Q: The target is a BON domain-containing protein from Streptomyces, possibly just one domain of it: MNADESEYRIARFRDRLAREDVAELGVRVEARGETVLLTGTLPTADRRDEILRLADTELAGIPIRADLLIACADPPERSEDLS

The starting minibinder is: EKFDFQKLRKDGIDGLIDFYKKISKRKDVNLSLKTLNYMRVVVDIAFRDFVKKHGLKSKKNKKKAELLIKLHEKIEKLIEKKKAQQ

Here is the predicted structure of the unmutated complex.
Amino acid sequence: MNADESEYRIARFRDRLAREDVAELGVRVEARGETVLLTGTLPTADRRDEILRLADTELAGIPIRADLLIACADPPERSEDLS
Amino acid sequence: EKFDFQKLRKDGIDGLIDFYKKISKRKDVNLSLKTLNYMRVVVDIAFRDFVKKHGLKSKKNKKKAELLIKLHEKIEKLIEKKKAQQ
Repeated sequence: MNADESEYRIARFRDRLAREDVAELGVRVEARGETVLLTGTLPTADRRDEILRLADTELAGIPIRADLLIACADPPERSEDLS
Repeated sequence: EKFDFQKLRKDGIDGLIDFYKKISKRKDVNLSLKTLNYMRVVVDIAFRDFVKKHGLKSKKNKKKAELLIKLHEKIEKLIEKKKAQQ
């Protein structure tokens, strides 16, 4: 797959993530040579799996490396000062 | 100014937009990494819920969604800055 086709498919995948039925802010998509790198932080493992399935469909034929963290953080117990 | 982040989440998207307006011009904030990571998740969920419920066709809804995107980006920059300070 040439660099122009890879770039086009990556751009299409970024657009797919922005569509109303996906609406995902937590994933960055980067080209790294012949590989696509997915990085970011997601609220649940189910959501990560959903994003990975979408990537497999949209980027079929391109090797994918995923570094997607699950950040299920507890709410802070106290208010904090912005100063 | 102090923030109760449990209350902020309860106030919904308008509370998050108000939070963005307070931090948008700040290069740094005195918020812990724990709080910043929590807020990153909250904004992601709120953005997705808002867009799925209301769509992006109206000018009002597109503007609110845009502000949540900017807030998410700001929080990520603040996290990166705070990690670099440690």

A: All the structures and binding effects here are computed predictions, not laboratory measurements.

Q: Is Y38D a favourable mutation for binding the target?

A: No, it is predicted to be unfavourable. Tyr38, in the binder's third helix, lies along the target's loop of Ala73, Asp74, Pro75 and Pro76. With aspartate, the complex cannot be modelled reliably. Aromatic rings stack well against prolines, so the likely cost is losing that surface while bringing negative charge near Asp74. The starting sequence remains the working design.

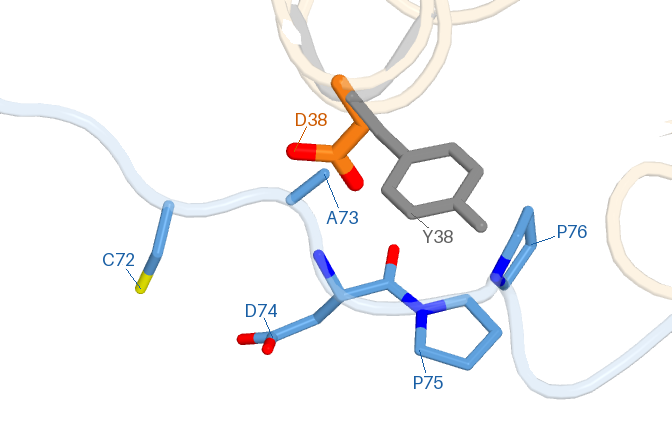
Y38D beside target Ala73 to Pro76, with the old side chain gray, the new one orange and target residues blue. Only one of the repeated predictions is pictured each time, with dashes for its possible hydrogen bonds; the text counts only contacts that most of the models share.

Q: Is the binder improved by L31Y/D44W?

A: It appears not; predicted binding worsens sharply. The binder's loop residue Leu31 rests against target Glu80 and Leu82, while Asp44, in the third helix, sits near the like charge of target Glu24. The variant has no dependable binding arrangement. Either larger ring might crowd the interface, but their effects cannot be separated.

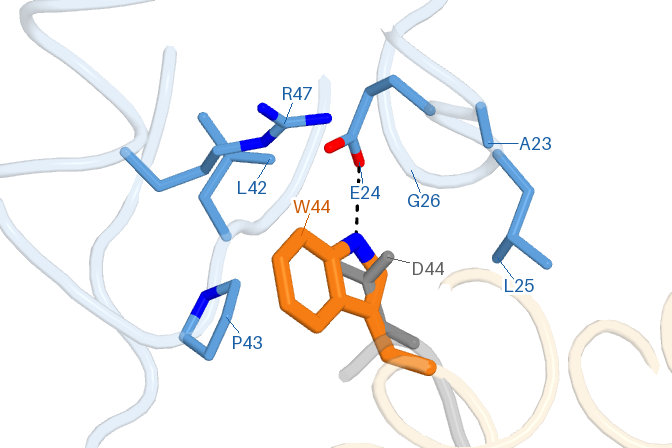
D44W near target Glu24, Leu25 and Pro43.

Q: Would F3I/F47H strengthen the binder's grip?

A: Yes, the predicted grip strengthens. Near the binder's N-terminus, Ile3 keeps phenylalanine's backbone hydrogen bond to target Glu80 and its contact with Leu82. In the third helix, His47 covers target Ala23 and Leu25 as Phe47 does, and binder Ile69 now reaches Leu25 too. Smaller side chains may let the surfaces settle together, though neither mutation can take the credit alone. This becomes the working design.

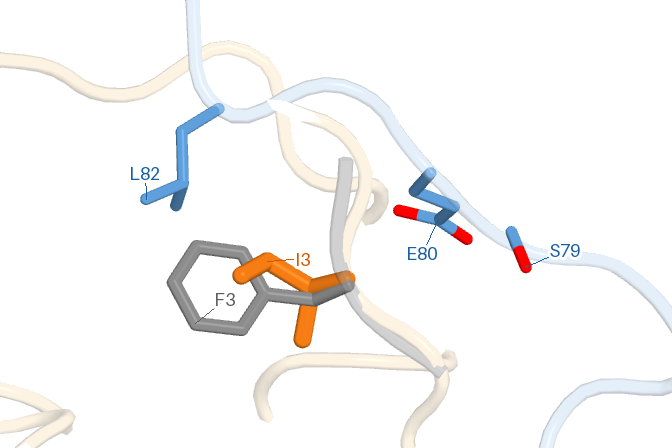
F3I beside target Ser79, Glu80 and Leu82.

Q: Is H72V a favourable change?

A: No, it is predicted to be strongly unfavourable. His72, in the binder's fourth helix, leans on target Leu25, and valine leaves the complex without a trustworthy model. Although more hydrophobic, valine is short and branched, and probably cannot supply the reach and flat face of a ring.

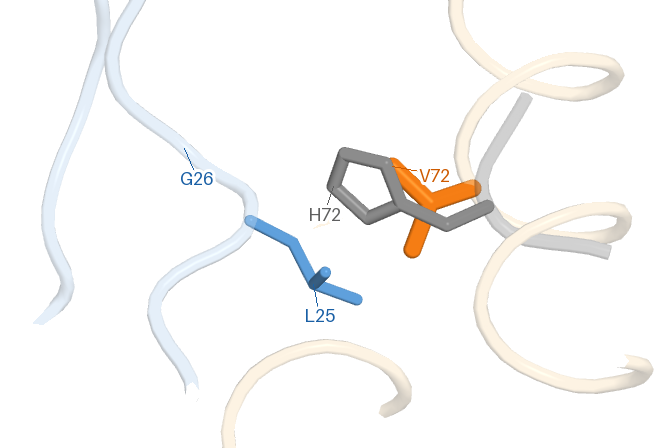
H72V beside target Leu25 and Gly26.

Q: Does V29Y/D44H/R48Q improve the binder?

A: It appears not; computed binding worsens. Tyr29, in a binder loop, makes fuller contact with target Leu82, and His44 hydrogen-bonds to Glu24 and touches Leu42 and Pro43. But Arg48, in the binder's third helix, has a salt bridge to target Glu24, a hydrogen bond to Ala23's backbone and contact with Ala23 and Arg47; glutamine offers only a hydrogen bond to Glu24. Binder Asn30 also loses its backbone bond to Leu82. The losses may outweigh the gains.

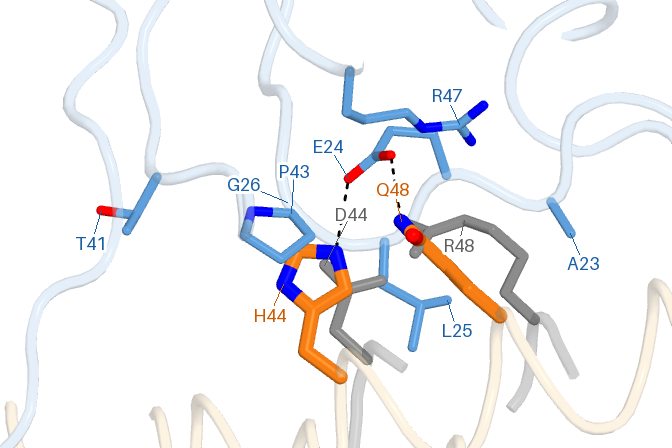
R48Q and D44H near target Ala23, Glu24, Pro43 and Arg47.

Q: Would R48E tighten the grip?

A: No, it weakens the predicted grip. This binder position lies between opposite charges on the target, Glu24 and Arg47. Glutamate forms a salt bridge with Arg47, but now faces a like charge in Glu24 and gives up the contacts with Ala23. Pairing with Glu24 and Ala23 seems worth more than relieving the repulsion from Arg47.

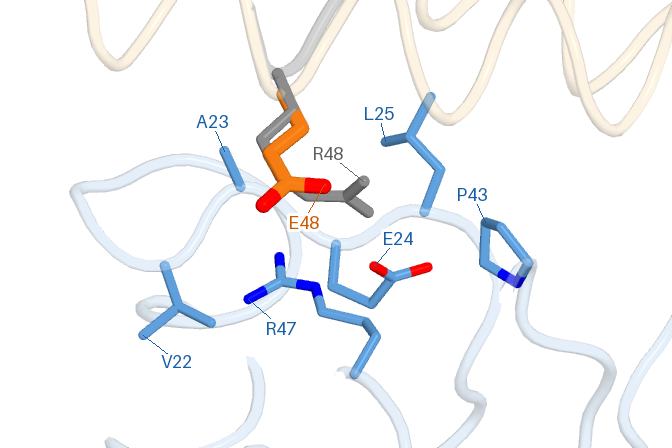
R48E among target Ala23, Glu24 and Arg47.

Q: Is Y38F/L56M/L68Q favourable?

A: No, the prediction is unfavourable. Binder Phe38 covers the same target loop as tyrosine, Met56 preserves leucine's loop contacts with target Glu20, and position 68 in the fourth helix still only grazes Leu25. These local contacts do not explain the decline. Elsewhere, despite some new N-terminal contacts, binder Glu1 and Asn30 lose backbone hydrogen bonds to target Asp81 and Leu82, which may contribute.

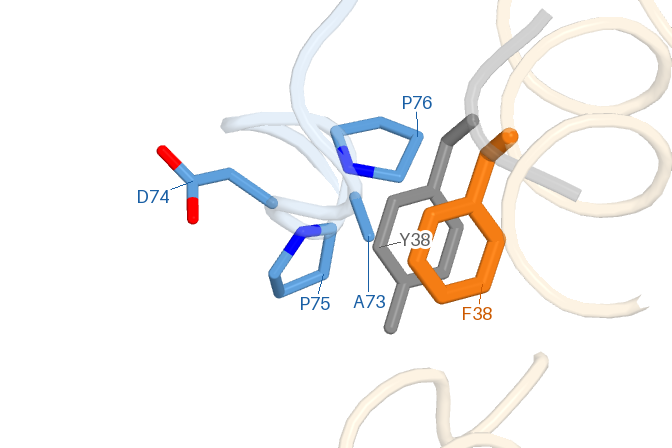
Y38F against target Ala73 to Pro76.

Q: Is the binder improved by K2L/K34Y?

A: It appears so in the predictions. Binder Lys2 only brushes target Ser79, Glu80 and Asp81, whereas leucine settles against them. In the binder's third helix, Lys34 has no lasting contact, but tyrosine hydrogen-bonds to the backbone of target Asp74 and lies against Pro76. Its ring and hydroxyl suit a loop offering both proline surface and exposed backbone. Both mutations enter the working design.

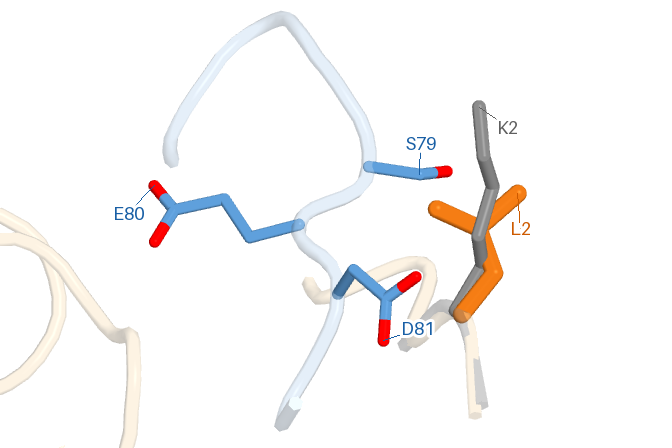
K2L beside target Ser79, Glu80 and Asp81.

Q: Would L2K/H72Y strengthen the hold on the target?

A: No, predicted binding stays roughly where it is. Lysine at binder position 2 touches only target Asp81, while Tyr72 maintains the contact with target Leu25 and adds a hydrogen bond to its backbone. The mutations could offset each other, or both could matter little. The working design is unchanged.

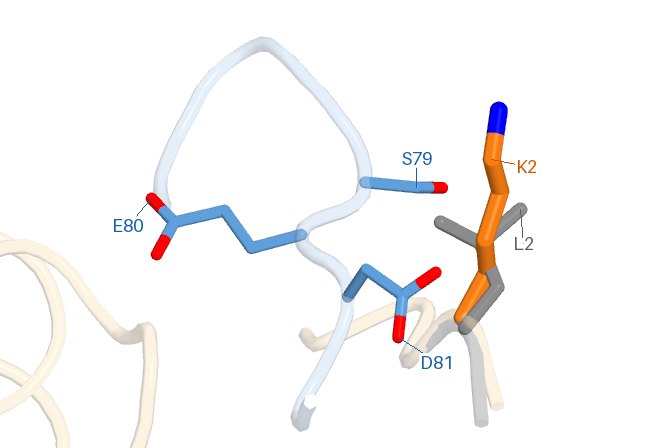
L2K beside target Ser79, Glu80 and Asp81.

Q: Is L31R a favourable mutation?

A: No, it is computed to be highly unfavourable. Binder Leu31 nestles against target Leu82. Arginine also touches that residue and adds hydrogen bonds to the backbones of Glu80 and Asp81, but binder Ile23 loses contact with Leu82, and Arg26 and Asn30 lose their bonds to its backbone. A bulky replacement apparently disturbs the cradle around Leu82, costing more than the new bonds return.

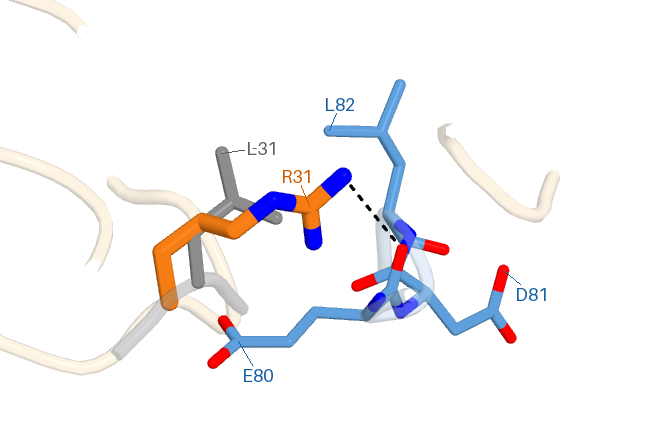
L31R beside target Glu80, Asp81 and Leu82.

Q: Does Q6E/H47Y make a better binder?

A: It appears not; modelled binding worsens. Gln6, in the binder's first helix, touches target Pro75, whereas glutamate finds no stable partner, perhaps because that target stretch is acidic. Tyr47 still covers target Ala23 and Leu25, but binder Ile69 loses Leu25. Other contacts shift both ways, and either mutation could be responsible.

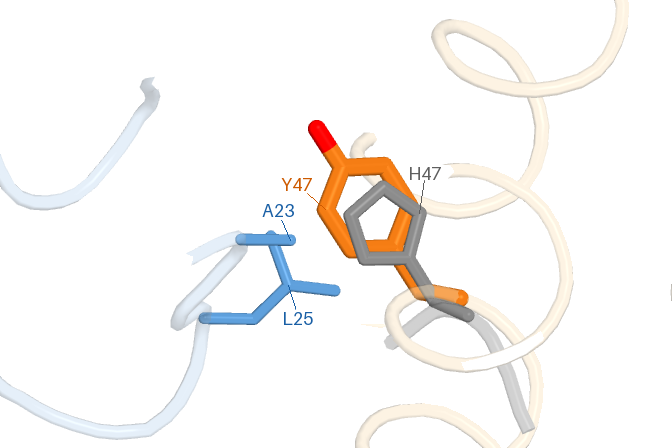
H47Y beside target Ala23 and Leu25.

Q: Would K22Q/R40A strengthen the grip?

A: No, the predicted grip is much the same. Gln22, in the binder's second helix, sits closer against target Leu82 than lysine does. In the third helix, alanine gives up Arg40's glancing contact with target Thr41. Both positions look peripheral, and neither mutation is kept.

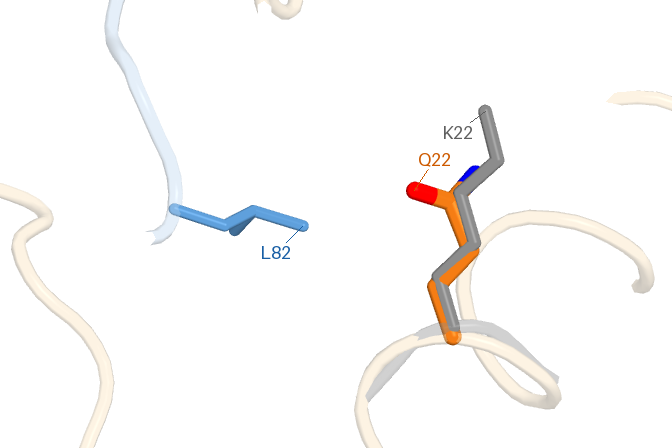
K22Q beside target Leu82.

Q: Is H72Y favourable by itself?

A: It is predicted to be neutral, so His72 stays. Tyrosine rests on target Leu25 like histidine, this time without the backbone hydrogen bond. Either ring seems to serve where valine does not. Since L2K/H72Y is also neutral, binder position 2 appears to matter little, pointing to Tyr34 as the likelier source of the K2L/K34Y gain.

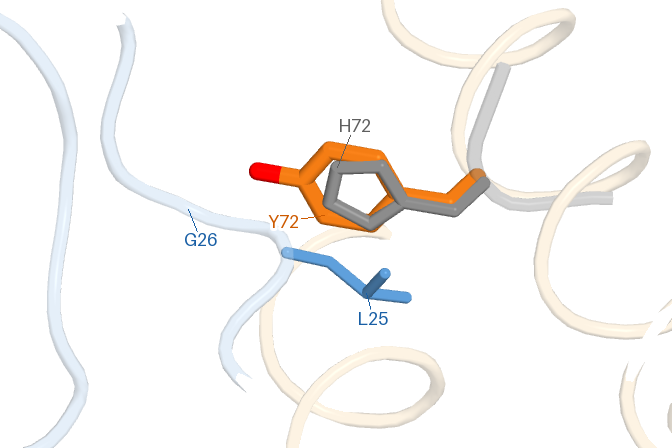
H72Y beside target Leu25 and Gly26.

Q: Is the binder improved by I3F/Y38W?

A: It appears not; the prediction hardly changes. Binder Phe3 keeps the backbone bond to target Glu80 but loses touch with Leu82, which binder Phe19 now contacts. Trp38 stays on target Pro75 and Pro76, exchanging its other loop contacts for a hydrogen bond to Ala73's backbone. Another aromatic seems acceptable there, at least in this pairing, but the working design stays.

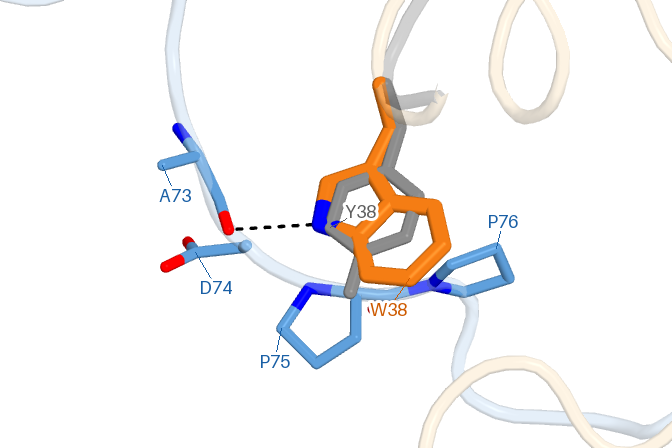
Y38W against target Ala73 to Pro76.

Q: Would L2M/D44W/L56A tighten binding?

A: No, predicted binding weakens greatly, and no credible complex emerges. In the working design, Leu2 touches target Ser79 to Asp81, Asp44 hydrogen-bonds to Leu25's backbone, and Leu56 holds Glu20. Both variants containing Trp44 fare this way, suggesting that it is too bulky, though each carries other mutations.

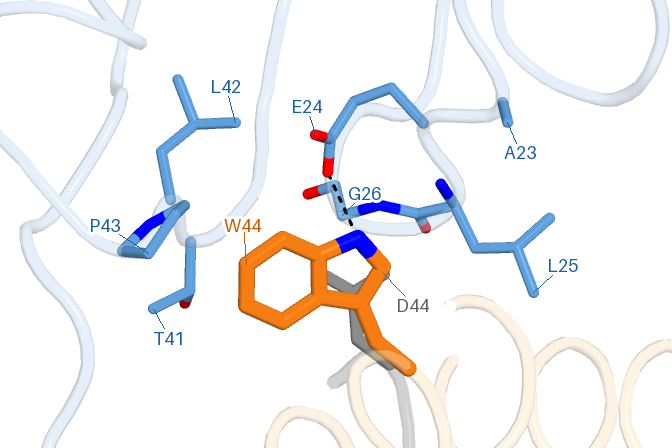
D44W near target Glu24, Leu25 and Pro43.

Q: Is F5L/I69L a favourable change?

A: No, it is predicted to be markedly unfavourable. Phe5, in the binder's first helix, spans target Pro76 and Glu80, while leucine reaches only Pro76. In the fourth helix, Leu69 retains isoleucine's contact with target Leu25. Binder Arg9 also loses a hydrogen bond to Ala73's backbone. The missing ring may matter, but these modest changes do not fully explain so large a drop.

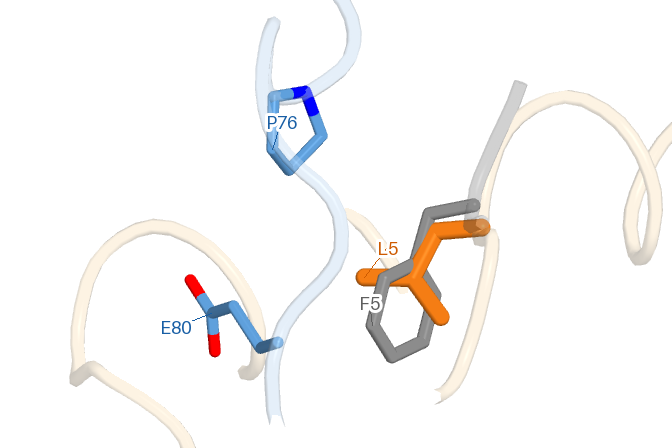
F5L beside target Pro76 and Glu80.

Q: Does D44N improve the binder?

A: It appears so; computed binding improves. Binder Asp44 bonds to the backbone of target Leu25 but puts negative charge beside Glu24. Asparagine, similar in size and neutral, hydrogen-bonds to Glu24 instead and touches Pro43. Turning repulsion into a hydrogen bond probably explains the gain, even though binder Arg9 and Arg48 lose bonds to the target's backbone. Asn44 joins the working design.

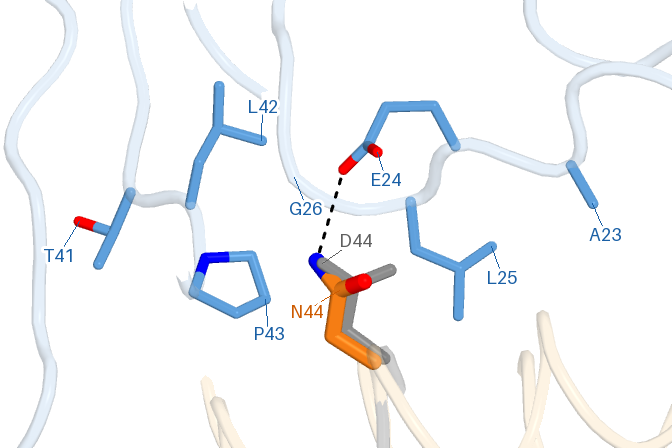
D44N near target Glu24, Leu25 and Pro43.

Q: Would V41L/K81Y strengthen the grip?

A: No, the modelled grip weakens. Val41, in the binder's third helix, fits against target Pro43 and Ala71, while leucine keeps only Ala71. Binder Arg26 also loses its nonpolar contact with target Leu82. Binder position 81, in the fourth helix, makes no regular contact with either side chain. A poorer fit at 41 is plausible, though an indirect effect of Tyr81 remains possible.

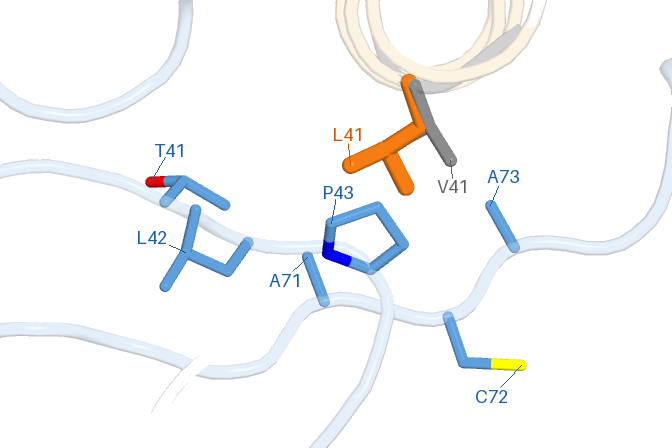
V41L beside target Pro43 and Ala71.

Q: Is Q6K/V29T/V42A favourable?

A: Yes, it is predicted to be favourable. Binder Lys6 keeps glutamine's contact with target Pro75 and trades a hydrogen bond to Pro76's backbone for a salt bridge with Glu77. Binder Thr29 touches target Leu82 more lightly than valine, and position 42 in the third helix stays off the interface. Binder Arg48 also regains its bond to Ala23. The salt bridge is a plausible cause, though it is not isolated. All three mutations are kept.

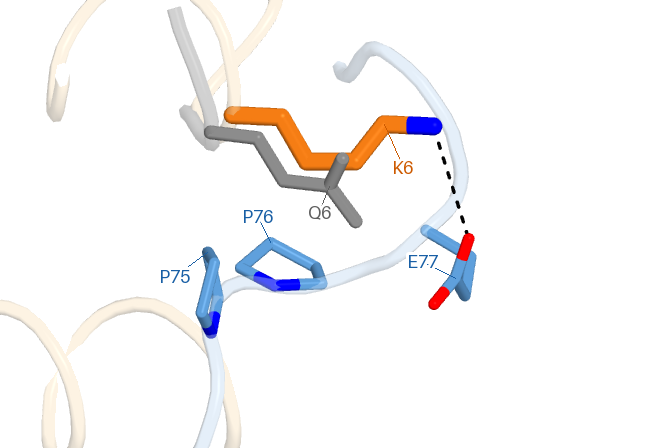
Q6K beside target Pro75, Pro76 and Glu77.

Q: Which design is best overall?

A: This latest working design, carrying K2L/F3I/Q6K/V29T/K34Y/V42A/D44N/F47H. Its interface is modelled with confidence, and it is predicted to bind far better than the start.

Its sequence is: ELIDFKKLRKDGIDGLIDFYKKISKRKDTNLSLYTLNYMRVAVNIAHRDFVKKHGLKSKKNKKKAELLIKLHEKIEKLIEKKKAQQ

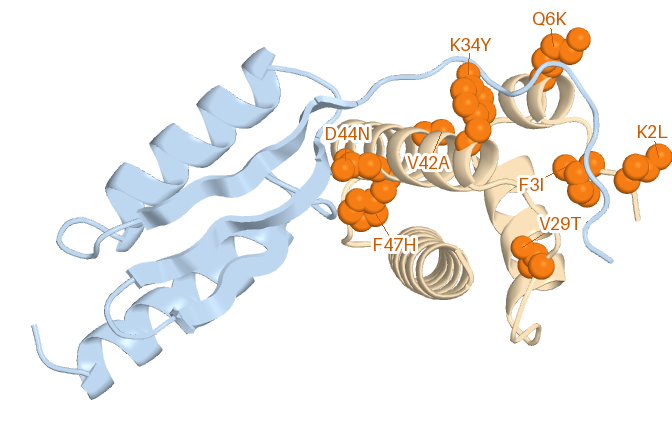
The whole final complex, with the target pale blue, the binder pale orange and side chains that differ from the start as orange spheres.

Q: What does this target want from a binder?

A: Along the target's Ala73 to Glu77 loop, the predictions favour aromatic rings at binder positions 38 and 34, probably phenylalanine at 5, and perhaps a positive charge at 6. The target's tail is held by backbone hydrogen bonds from binder residues 1 and 3, by Ser32 and Thr35 bonding to Glu80, and by a cradle around Leu82 that includes Ile23, Arg26 and a compact, nonpolar Leu31.

Around target Ala23 to Leu25, they favour a small, neutral hydrogen-bond donor at binder position 44, arginine at 48 and a ring at 72, with His47 and Ile69 completing the cover. Valine at 41 seems to suit target Pro43 and Ala71.

They disfavour acidic side chains at binder positions 38, 44 and 48, arginine at 31, valine at 72 and probably tryptophan at 44. Added hydrogen bonds are not expected to help when they displace the contacts already holding the target.